# Minibinder substitutions against an FtsJ domain methyltransferase

A tyrosine, set in a loop between a leucine and a glutamine, marks this site on the ribosomal RNA methyltransferase FtsJ domain-containing protein from the Microgenomates group. Beside it lies a largely nonpolar helical surface bordered by arginines. All structures and binding effects here are computed, and none of the binders has been made or tested.

Target sequence: MRGKYVSRAGVKLEAALRHFGVEVEGRVVLDVGAATGGFTDCLLRQGAVRVHAVETGYGLLAWKLRQDPRVVVWERTNILYQVPIGEKVDLAVVDTSWTRLHLAVPAASRFVKAGGVILALIKPQYEVEKKKLKKGVLGEGRAREVAEEVRRRLMELGFRLTEVVESAIKGEGGNSEFWVRIDL

Starting binder: SKAKAPIALIDLVSSMTEEQVKEILAKLKGAVSGDPDKVKLVELMWEVAKNLFPDLEAWDKENN

Here is the predicted structure of the unmutated complex.
């Protein structure tokens, strides 16, 4: 059953939702870094009633998701700005490659209800200087160290979050990726 | 909550024009060098600003 979601990101989120015990049914969700919409697709299948799909690019979101009345599309949109979402959400999922998580998580948290949850995907290769990569890849031991550093930085900013959890599947180029759950 | 300061900083910078950000960053560069907590806030402001205004890094090199 290859291609369950519009991208492999959906499989990553499904596993994370299960691991952290995060309920999606009946919820309003913010998808930060939506890209082609793997997370959005997963959230809809898990029963989200509305997904705000935020993406700095344009035209990336899969057509079927763009047409879904439960999806609100925010293209050419940087989460650091005052995005006029018009409501607080129950859950945010964050997958931003070039925006460091110590910026993206506080930015997203502005749109999440008190008592809500953020699930953030840590991509260690985007959190380090490029010179530390071999052809875009960070070694597995170093990847976990970087993920722990990101977690610590978020704790220092005042967030309450879980330990890092390695993602169910590797990212681009075989890079290790990690999740944290942040409780607001 | 302890996370209020970084959130407020993002709100502040995101409400500014690029020129307002340049003026504030120029004034702050030397003024906070002796206070590590203020230095961390200025660094965060700079990171937010560079993300919002991609030309800032080039401007900084030309003017500082």
């Amino acid at each position: 059953m290859r291609g369950k979601y519009v991208s492999r990101a959906g499989v990553k989120l499904e596993a994370a939702l299960r691991h952290f015990g995060v309920e999606v049914e009946g919820r309003v969700v913010l998808d930060v870094g939506a890209a082609t919409g793997g997370f959005t697709d997963c959230l809809l299948r898990q029963g989200a009633v509305r997904v705000h799909a935020v993406e700095t690019g344009y035209g990336l979101l899969a057509w079927k998701l763009r047409q879904d009345p439960r999806v609100v599309v925010w293209e050419r949109t940087n989460i650091l700005y005052q995005v006029p979402i018009g409501e607080k959400v129950d859950l945010a999922v964050v997958d931003t490659s070039w925006t460091r998580l110590h910026l993206a998580v506080p930015a997203a948290s502005r749109f999440v209800k008190a008592g809500g949850v953020i699930l953030a995907l840590i991509k260690p290769q985007y959190e380090v200087e490029k010179k530390k990569l071999k052809k875009g890849v960070l070694g597995e031991g170093r990847a976990r160290e970087v993920a722990e550093e990101v977690r610590r930085r978020l704790m220092e900013l005042g967030f309450r979050l879980t330990e890092v959890v390695e993602s169910a599947i590797k990212g681009e180029g075989g890079n290790s990726e990690f999740w944290v759950r942040i409780d607001l | 909550s302890k996370a209020k300061a970084p959130i407020a900083l993002i709100d502040l910078v995101s409400s500014m024009t690029e020129e307002q950000v340049k003026e504030i960053l120029a004034k702050l560069k030397g003024a906070v060098s002796g206070d590590p907590d203020k230095v961390k806030l200025v660094e965060l402001m700079w990171e937010v600003a560079k993300n919002l205004f991609p030309d800032l890094e080039a401007w900084d090199k030309e003017n500082n």

The binder has 64 residues, so all higher numbers belong to the target. At the start, Pro6, Ile7 and Ile10 in its first helix gather around target Pro106, Asp11 pairs with Arg110, and Ser14 meets Tyr81 and Gln82. From its third helix, Glu47, Asn51 and Leu52 reach the target around Leu80 and Leu103. Each step is compared with the working design, the best one so far.

Step 1. Ile10Val+Lys27Glu+Asn51Glu makes little difference to the calculation and is not kept. The smaller binder Val10 leaves target Leu80 and Pro106 and rests against Ala107 and Arg110. Glu51 stays on Leu80 but lacks the asparagine's hydrogen bonds to Asn78 and Thr99. Position 27, in the second helix, has no lasting contact with the target.

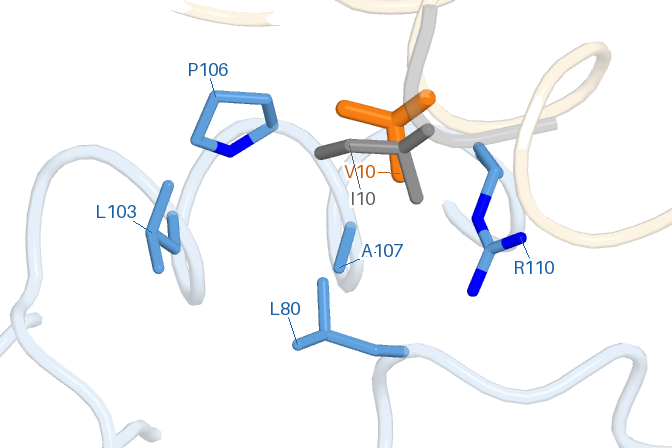
Ile10Val near target Leu80, Pro106, Ala107 and Arg110, with the old side chain gray, the new one orange and target residues blue. Here and below, any dashes link polar atoms that lie close in one sampled model; only those that persist from model to model count as bonds in the text.

Step 2. Ile10Val+Ser14Asn is strongly disfavored by the calculation. Both substitutions alter the face of the first helix that meets the target loop from Leu80 to Gln82. The variant cannot be placed reliably, so there are no new contacts to explain the loss.

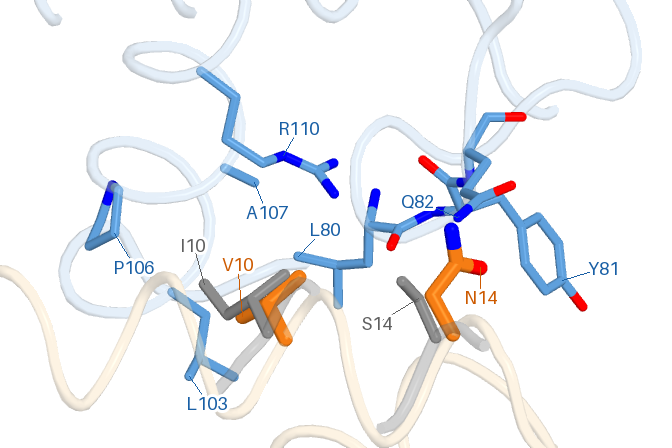
Ser14Asn and Ile10Val with target Leu80, Tyr81, Gln82 and Arg110.

Step 3. The calculation disfavors Asn51Glu+Phe53Leu. Binder Glu51 holds on to target Leu80 and Thr99 but loses the hydrogen bond to Asn78, while Leu53 gives up the phenylalanine's faint contact with Tyr81. Either change could be responsible.

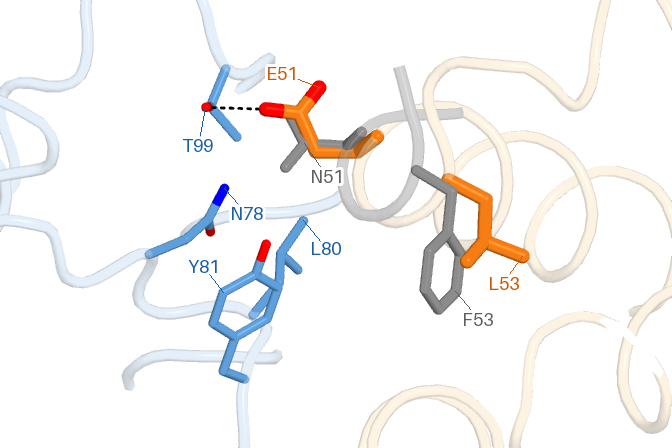
Asn51Glu and Phe53Leu with target Asn78, Leu80, Tyr81 and Thr99.

Step 4. Ile10Val+Asn51Glu is favored and becomes the working design. Binder Val10 sits against target Ala107 and Arg110, Ile7 gains Ser109 and Phe159, and Glu51 hydrogen bonds to Thr99. Less bulk at position 10 may let the first helix settle differently. Step 1 differs only by Lys27Glu, which therefore seems to cancel the gain without any direct contact to explain it.

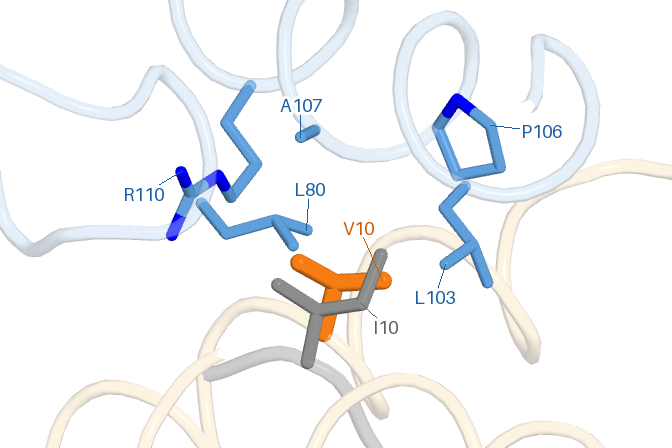
Ile10Val among target Leu80, Leu103, Pro106, Ala107 and Arg110.

Step 5. Ile7Leu+Leu44Val is heavily disfavored. In the working design, Ile7 lies against target Ser109, Arg110 and Phe159, whereas Leu44 only grazes His102, Leu103 and Leu157. That makes the altered branching at position 7 the likelier cause, but the variant has no dependable placement to confirm it.

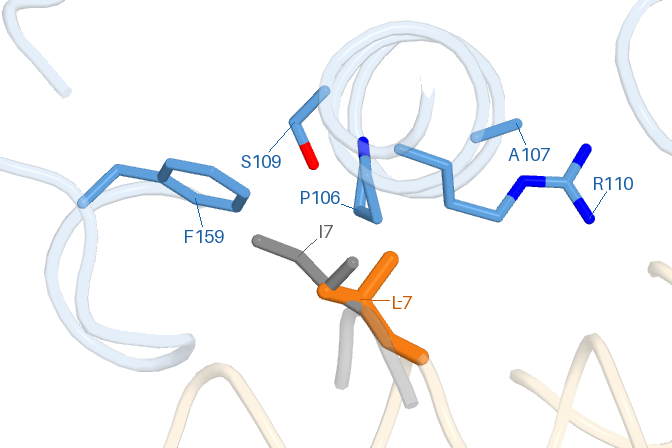
Ile7Leu with target Pro106, Ser109, Arg110 and Phe159.

Step 6. The calculation favors Ala26Glu+Val48Leu+Leu56Met, and all three are carried forward. The longer binder Leu48 reaches target Leu103, where valine had met Leu80. Glu51 also gains Leu103 while losing its bond to Thr99, Val10 picks up Pro106, and Leu52 forms a backbone hydrogen bond with Tyr81. Better nonpolar packing is a plausible reason, although Glu26 and Met56, without stable target contacts here, may contribute indirectly.

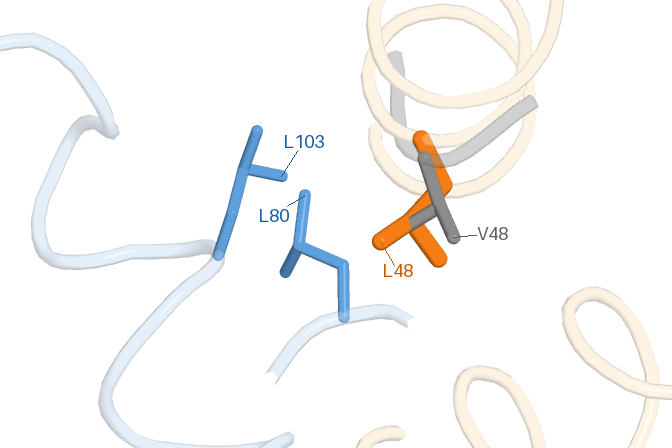
Val48Leu beside target Leu80 and Leu103.

Step 7. Ser14Asn+Pro54Glu is strongly favored and joins the working design. Binder Ser14 had hydrogen bonded to target Gln82 and Arg110; the asparagine amide bonds to the backbone of Leu80 and Gln82 and lies against Tyr81. The binder shifts, with Glu51 gaining His102 and Asp11 releasing Gln82. Glu54 has no regular partner, but removing a proline may steady the third helix. Since Ser14Asn also appears in the disfavored step 2, any benefit from it seems to depend on the surrounding sequence.

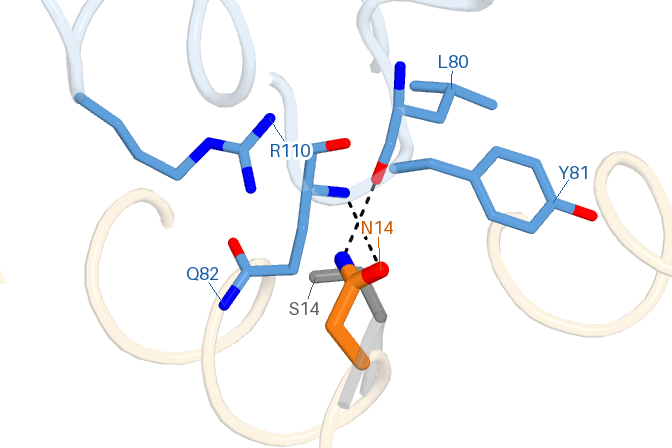
Ser14Asn with target Leu80, Tyr81, Gln82 and Arg110.

Step 8. Leu44Lys+Leu52Met is neither favored nor disfavored, and the working design stands. Binder position 44 loosens against target Glu156, and Met52 keeps Leu103 but loses Leu80. Meanwhile binder Asp55 moves from Leu103 to Leu80 and hydrogen bonds to Asn78 and Trp98, which may offset those losses.

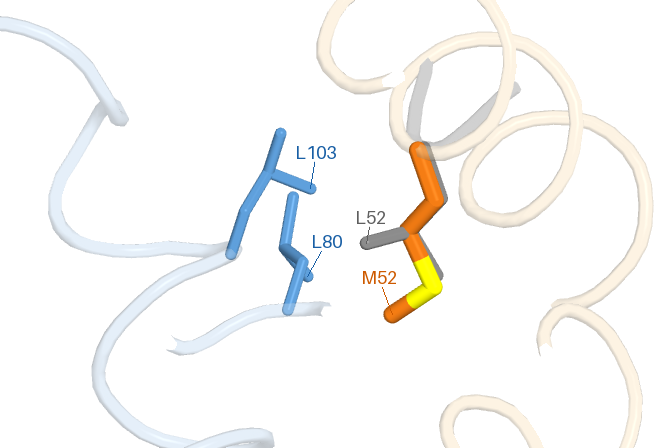
Leu52Met beside target Leu80 and Leu103.

Step 9. The calculation strongly disfavors Asp55Gly+Met56Val+Asp60Pro. Binder position 55 loses its salt bridge to target Arg100, position 56 its packing against Leu80, and position 60 its hydrogen bond to Tyr81. Binder Trp59 also comes off Tyr81. Glycine and proline both tend to destabilize helices, so a weakened third helix may add to the cost.

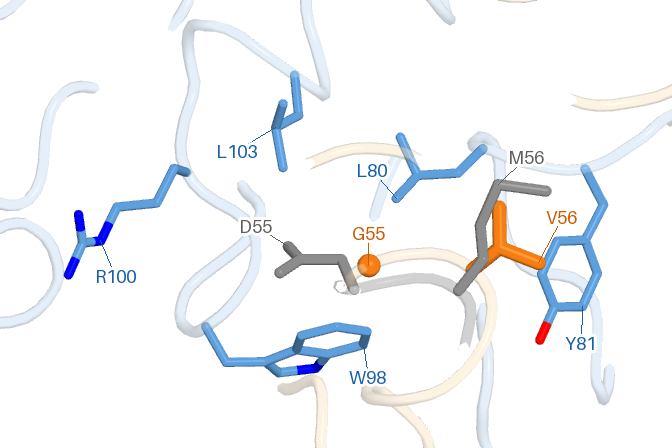
Met56Val and Asp55Gly with target Leu80, Tyr81, Arg100 and Leu103.

Step 10. Val10Ala+Asp55Ile is disfavored by a wide margin. No trustworthy arrangement emerges, leaving only the old contacts to reason from. Alanine is probably too small to replace binder Val10 against target Pro106, Ala107 and Arg110, and isoleucine cannot form the salt bridge to Arg100. The two effects are not separated.

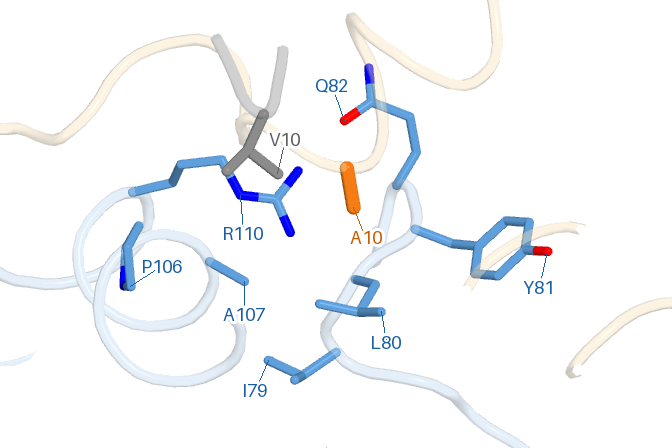
Val10Ala, laid onto the earlier design's pose, near target Leu80, Pro106, Ala107 and Arg110.

Step 11. Lys2Arg+Leu48Val comes out level with the working design and is not adopted. Arg2, in the binder's opening loop, rests more fully on target Gly158. Val48 trades Leu103 for Leu157, which binder Leu41 also reaches, while Pro6 leaves Pro106. One set of nonpolar contacts apparently replaces another.

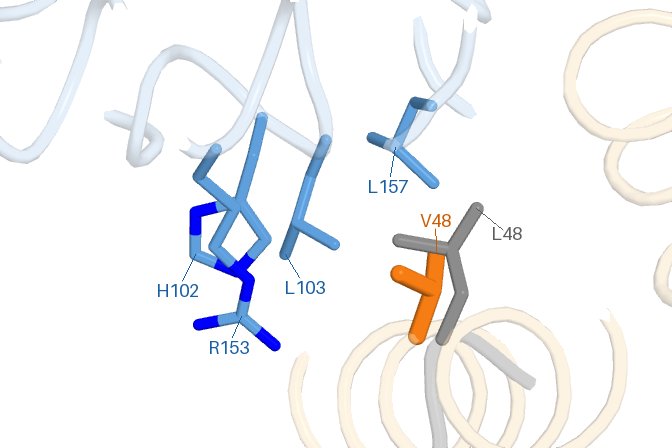
Leu48Val with target His102, Leu103, Arg153 and Leu157.

Step 12. With Lys2Ile+Asp60Tyr, the calculation shows no real preference, so neither is kept. Binder position 2 only brushes target Gly158 before and after. Tyr60 replaces the aspartate's hydrogen bond to Tyr81 with a glancing contact, suggesting that losing this bond is not by itself the problem in step 9.

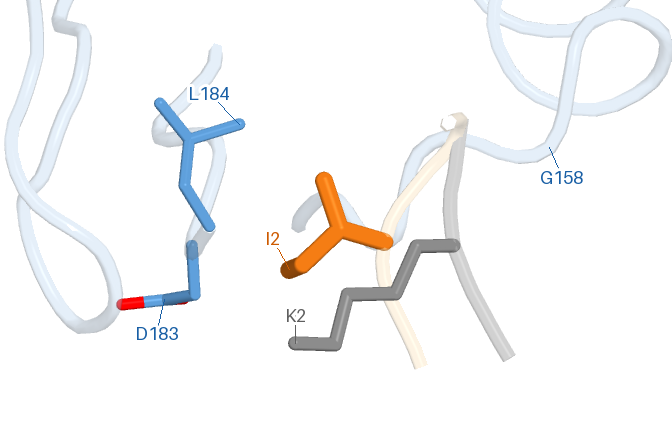
Lys2Ile near target Gly158, Asp183 and Leu184.

Step 13. Lys2Arg+Glu51Asp+Leu52Met leaves the prediction about where it was and is set aside. Although shorter, binder Asp51 preserves the salt bridges to target Arg100 and Arg153 and the hydrogen bond to His102. Met52 this time keeps Leu80 and loses Leu103, and Asp55 again finds Asn78 and Trp98. Similar chemistry seems to serve equally well at both helix positions.

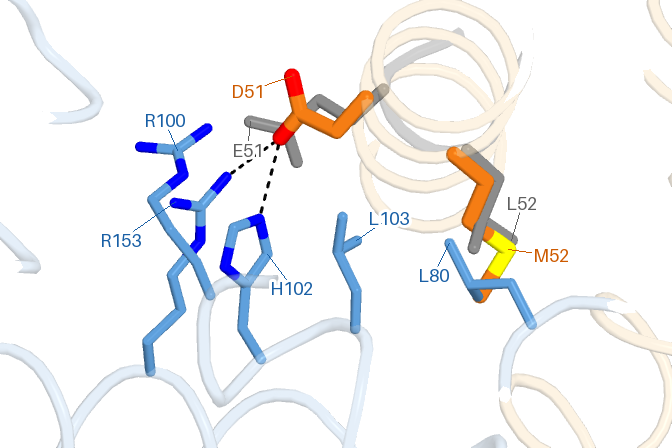
Glu51Asp and Leu52Met with target Leu80, Arg100, His102, Leu103 and Arg153.

Step 14. Lys2Glu+Ile7Trp is sharply disfavored. Binder Trp7 still meets target Ser109, Arg110 and Phe159, but Ala3 loses Phe159 and Glu2 has no persistent contact. The bulky ring may push the start of the binder away, though the charge reversal at position 2 could also matter.

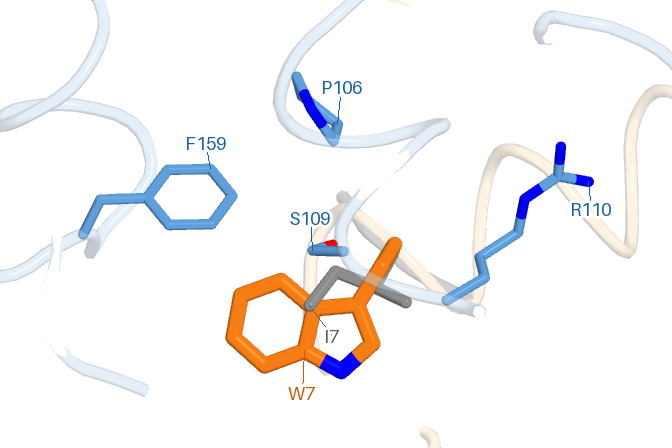
Ile7Trp among target Pro106, Ser109, Arg110 and Phe159.

Step 15. The calculation heavily disfavors Ile7Arg+Leu52Ile+Met56Ile. Binder Arg7 loses target Phe159 and brings a positive charge next to Arg110. Ile52 only skims Leu80 and Leu103, and Ile56 gives up Leu80 and the backbone hydrogen bond with Tyr81. Thinner packing on both helices probably explains the result, with no single substitution isolated.

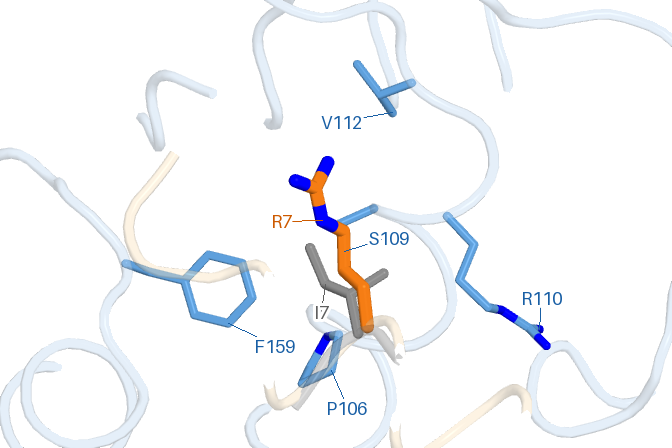
Ile7Arg with target Ser109, Arg110, Val112 and Phe159.

Step 16. Leu48Val+Glu51Ala is roughly neutral in the calculation and is not carried forward. Binder Ala51 still touches target Leu103 but loses the salt bridges to Arg100 and Arg153 and the bond to His102. Val48 and Leu41 gain Leu157, and Asp55 bonds to Thr99. Either these contacts compensate, or the charge pairs add little once the cost of shedding water is paid.

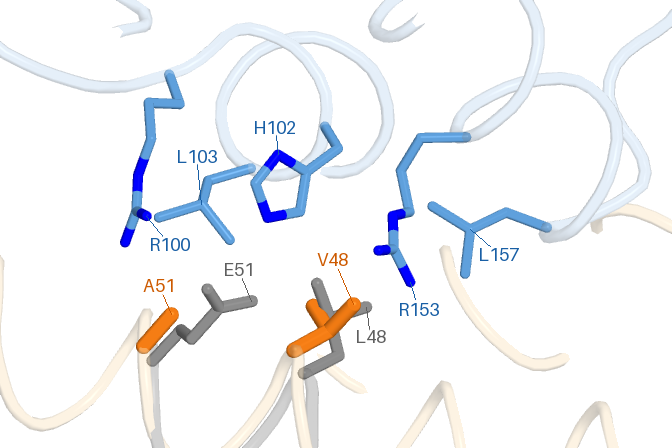
Glu51Ala and Leu48Val with target Arg100, His102, Leu103, Arg153 and Leu157.

Step 17. Thr17Asn+Leu48Val brings no appreciable computed change, and the working design stays. Binder position 17, in a loop, does not consistently engage the target. Val48 again swaps Leu103 for Leu157, and Glu51 loses its salt bridge to Arg153, further suggesting that this pairing is dispensable.

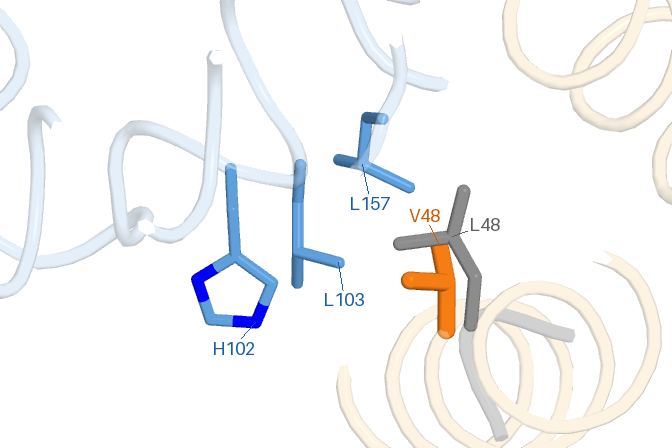
Leu48Val near target His102, Leu103 and Leu157.

Step 18. Asp55Ile+Met56Ala is strongly disfavored by the calculation. It removes the binder carboxylate that pairs with target Arg100 and the long side chain that covers Leu80 and Tyr81. The variant has no reliable placement, so the loss of an anchor for the third helix is inferred from the old contacts alone.

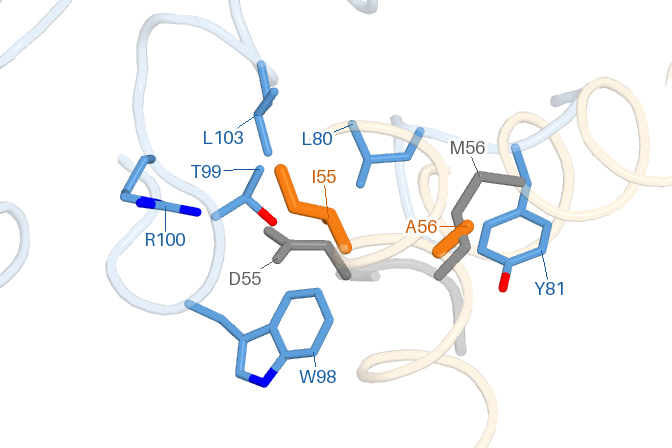
Asp55Ile and Met56Ala, laid onto the earlier design's pose, with target Leu80, Tyr81, Trp98 and Arg100.

The best design overall comes from step 7 and is strongly favored over the start by the calculation. It carries Ile10Val+Ser14Asn+Ala26Glu+Val48Leu+Asn51Glu+Pro54Glu+Leu56Met.

Final binder: SKAKAPIALVDLVNSMTEEQVKEILEKLKGAVSGDPDKVKLVELMWELAKELFEDMEAWDKENN

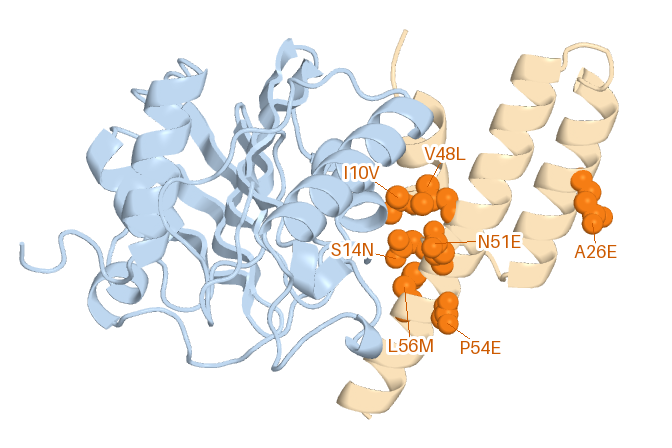
The whole final complex, with the target pale blue, the binder pale orange and side chains that differ from the start as orange spheres.

Against this target, the predictions favor a binder that engages through its first and third helices. On the first, they favor medium-sized branched side chains, with Ile7 against target Phe159 and Val10 against Pro106 and Ala107. Polar residues follow: Asp11 pairs with Arg110, and Asn14, favored together with Glu54, bonds to the backbone on either side of Tyr81.

On the third helix, the predictions favor nonpolar cover for target Leu80, Tyr81 and Leu103, with leucine or valine at binder position 48, leucine or methionine at 52, and methionine at 56. Asp55 supplies an acid near Arg100, and Trp59, never varied, lies against Tyr81 and Trp98. Position 51 accepts glutamate, aspartate or alanine, and positions 2, 44 and 60 also allow some variation.

The changes to avoid are replacing Ile7, even with leucine, shrinking Val10 to alanine, giving up Asp55 or Met56, and putting glycine or proline into the third helix. Each is disfavored in combination with other substitutions, so its individual predicted cost remains uncertain.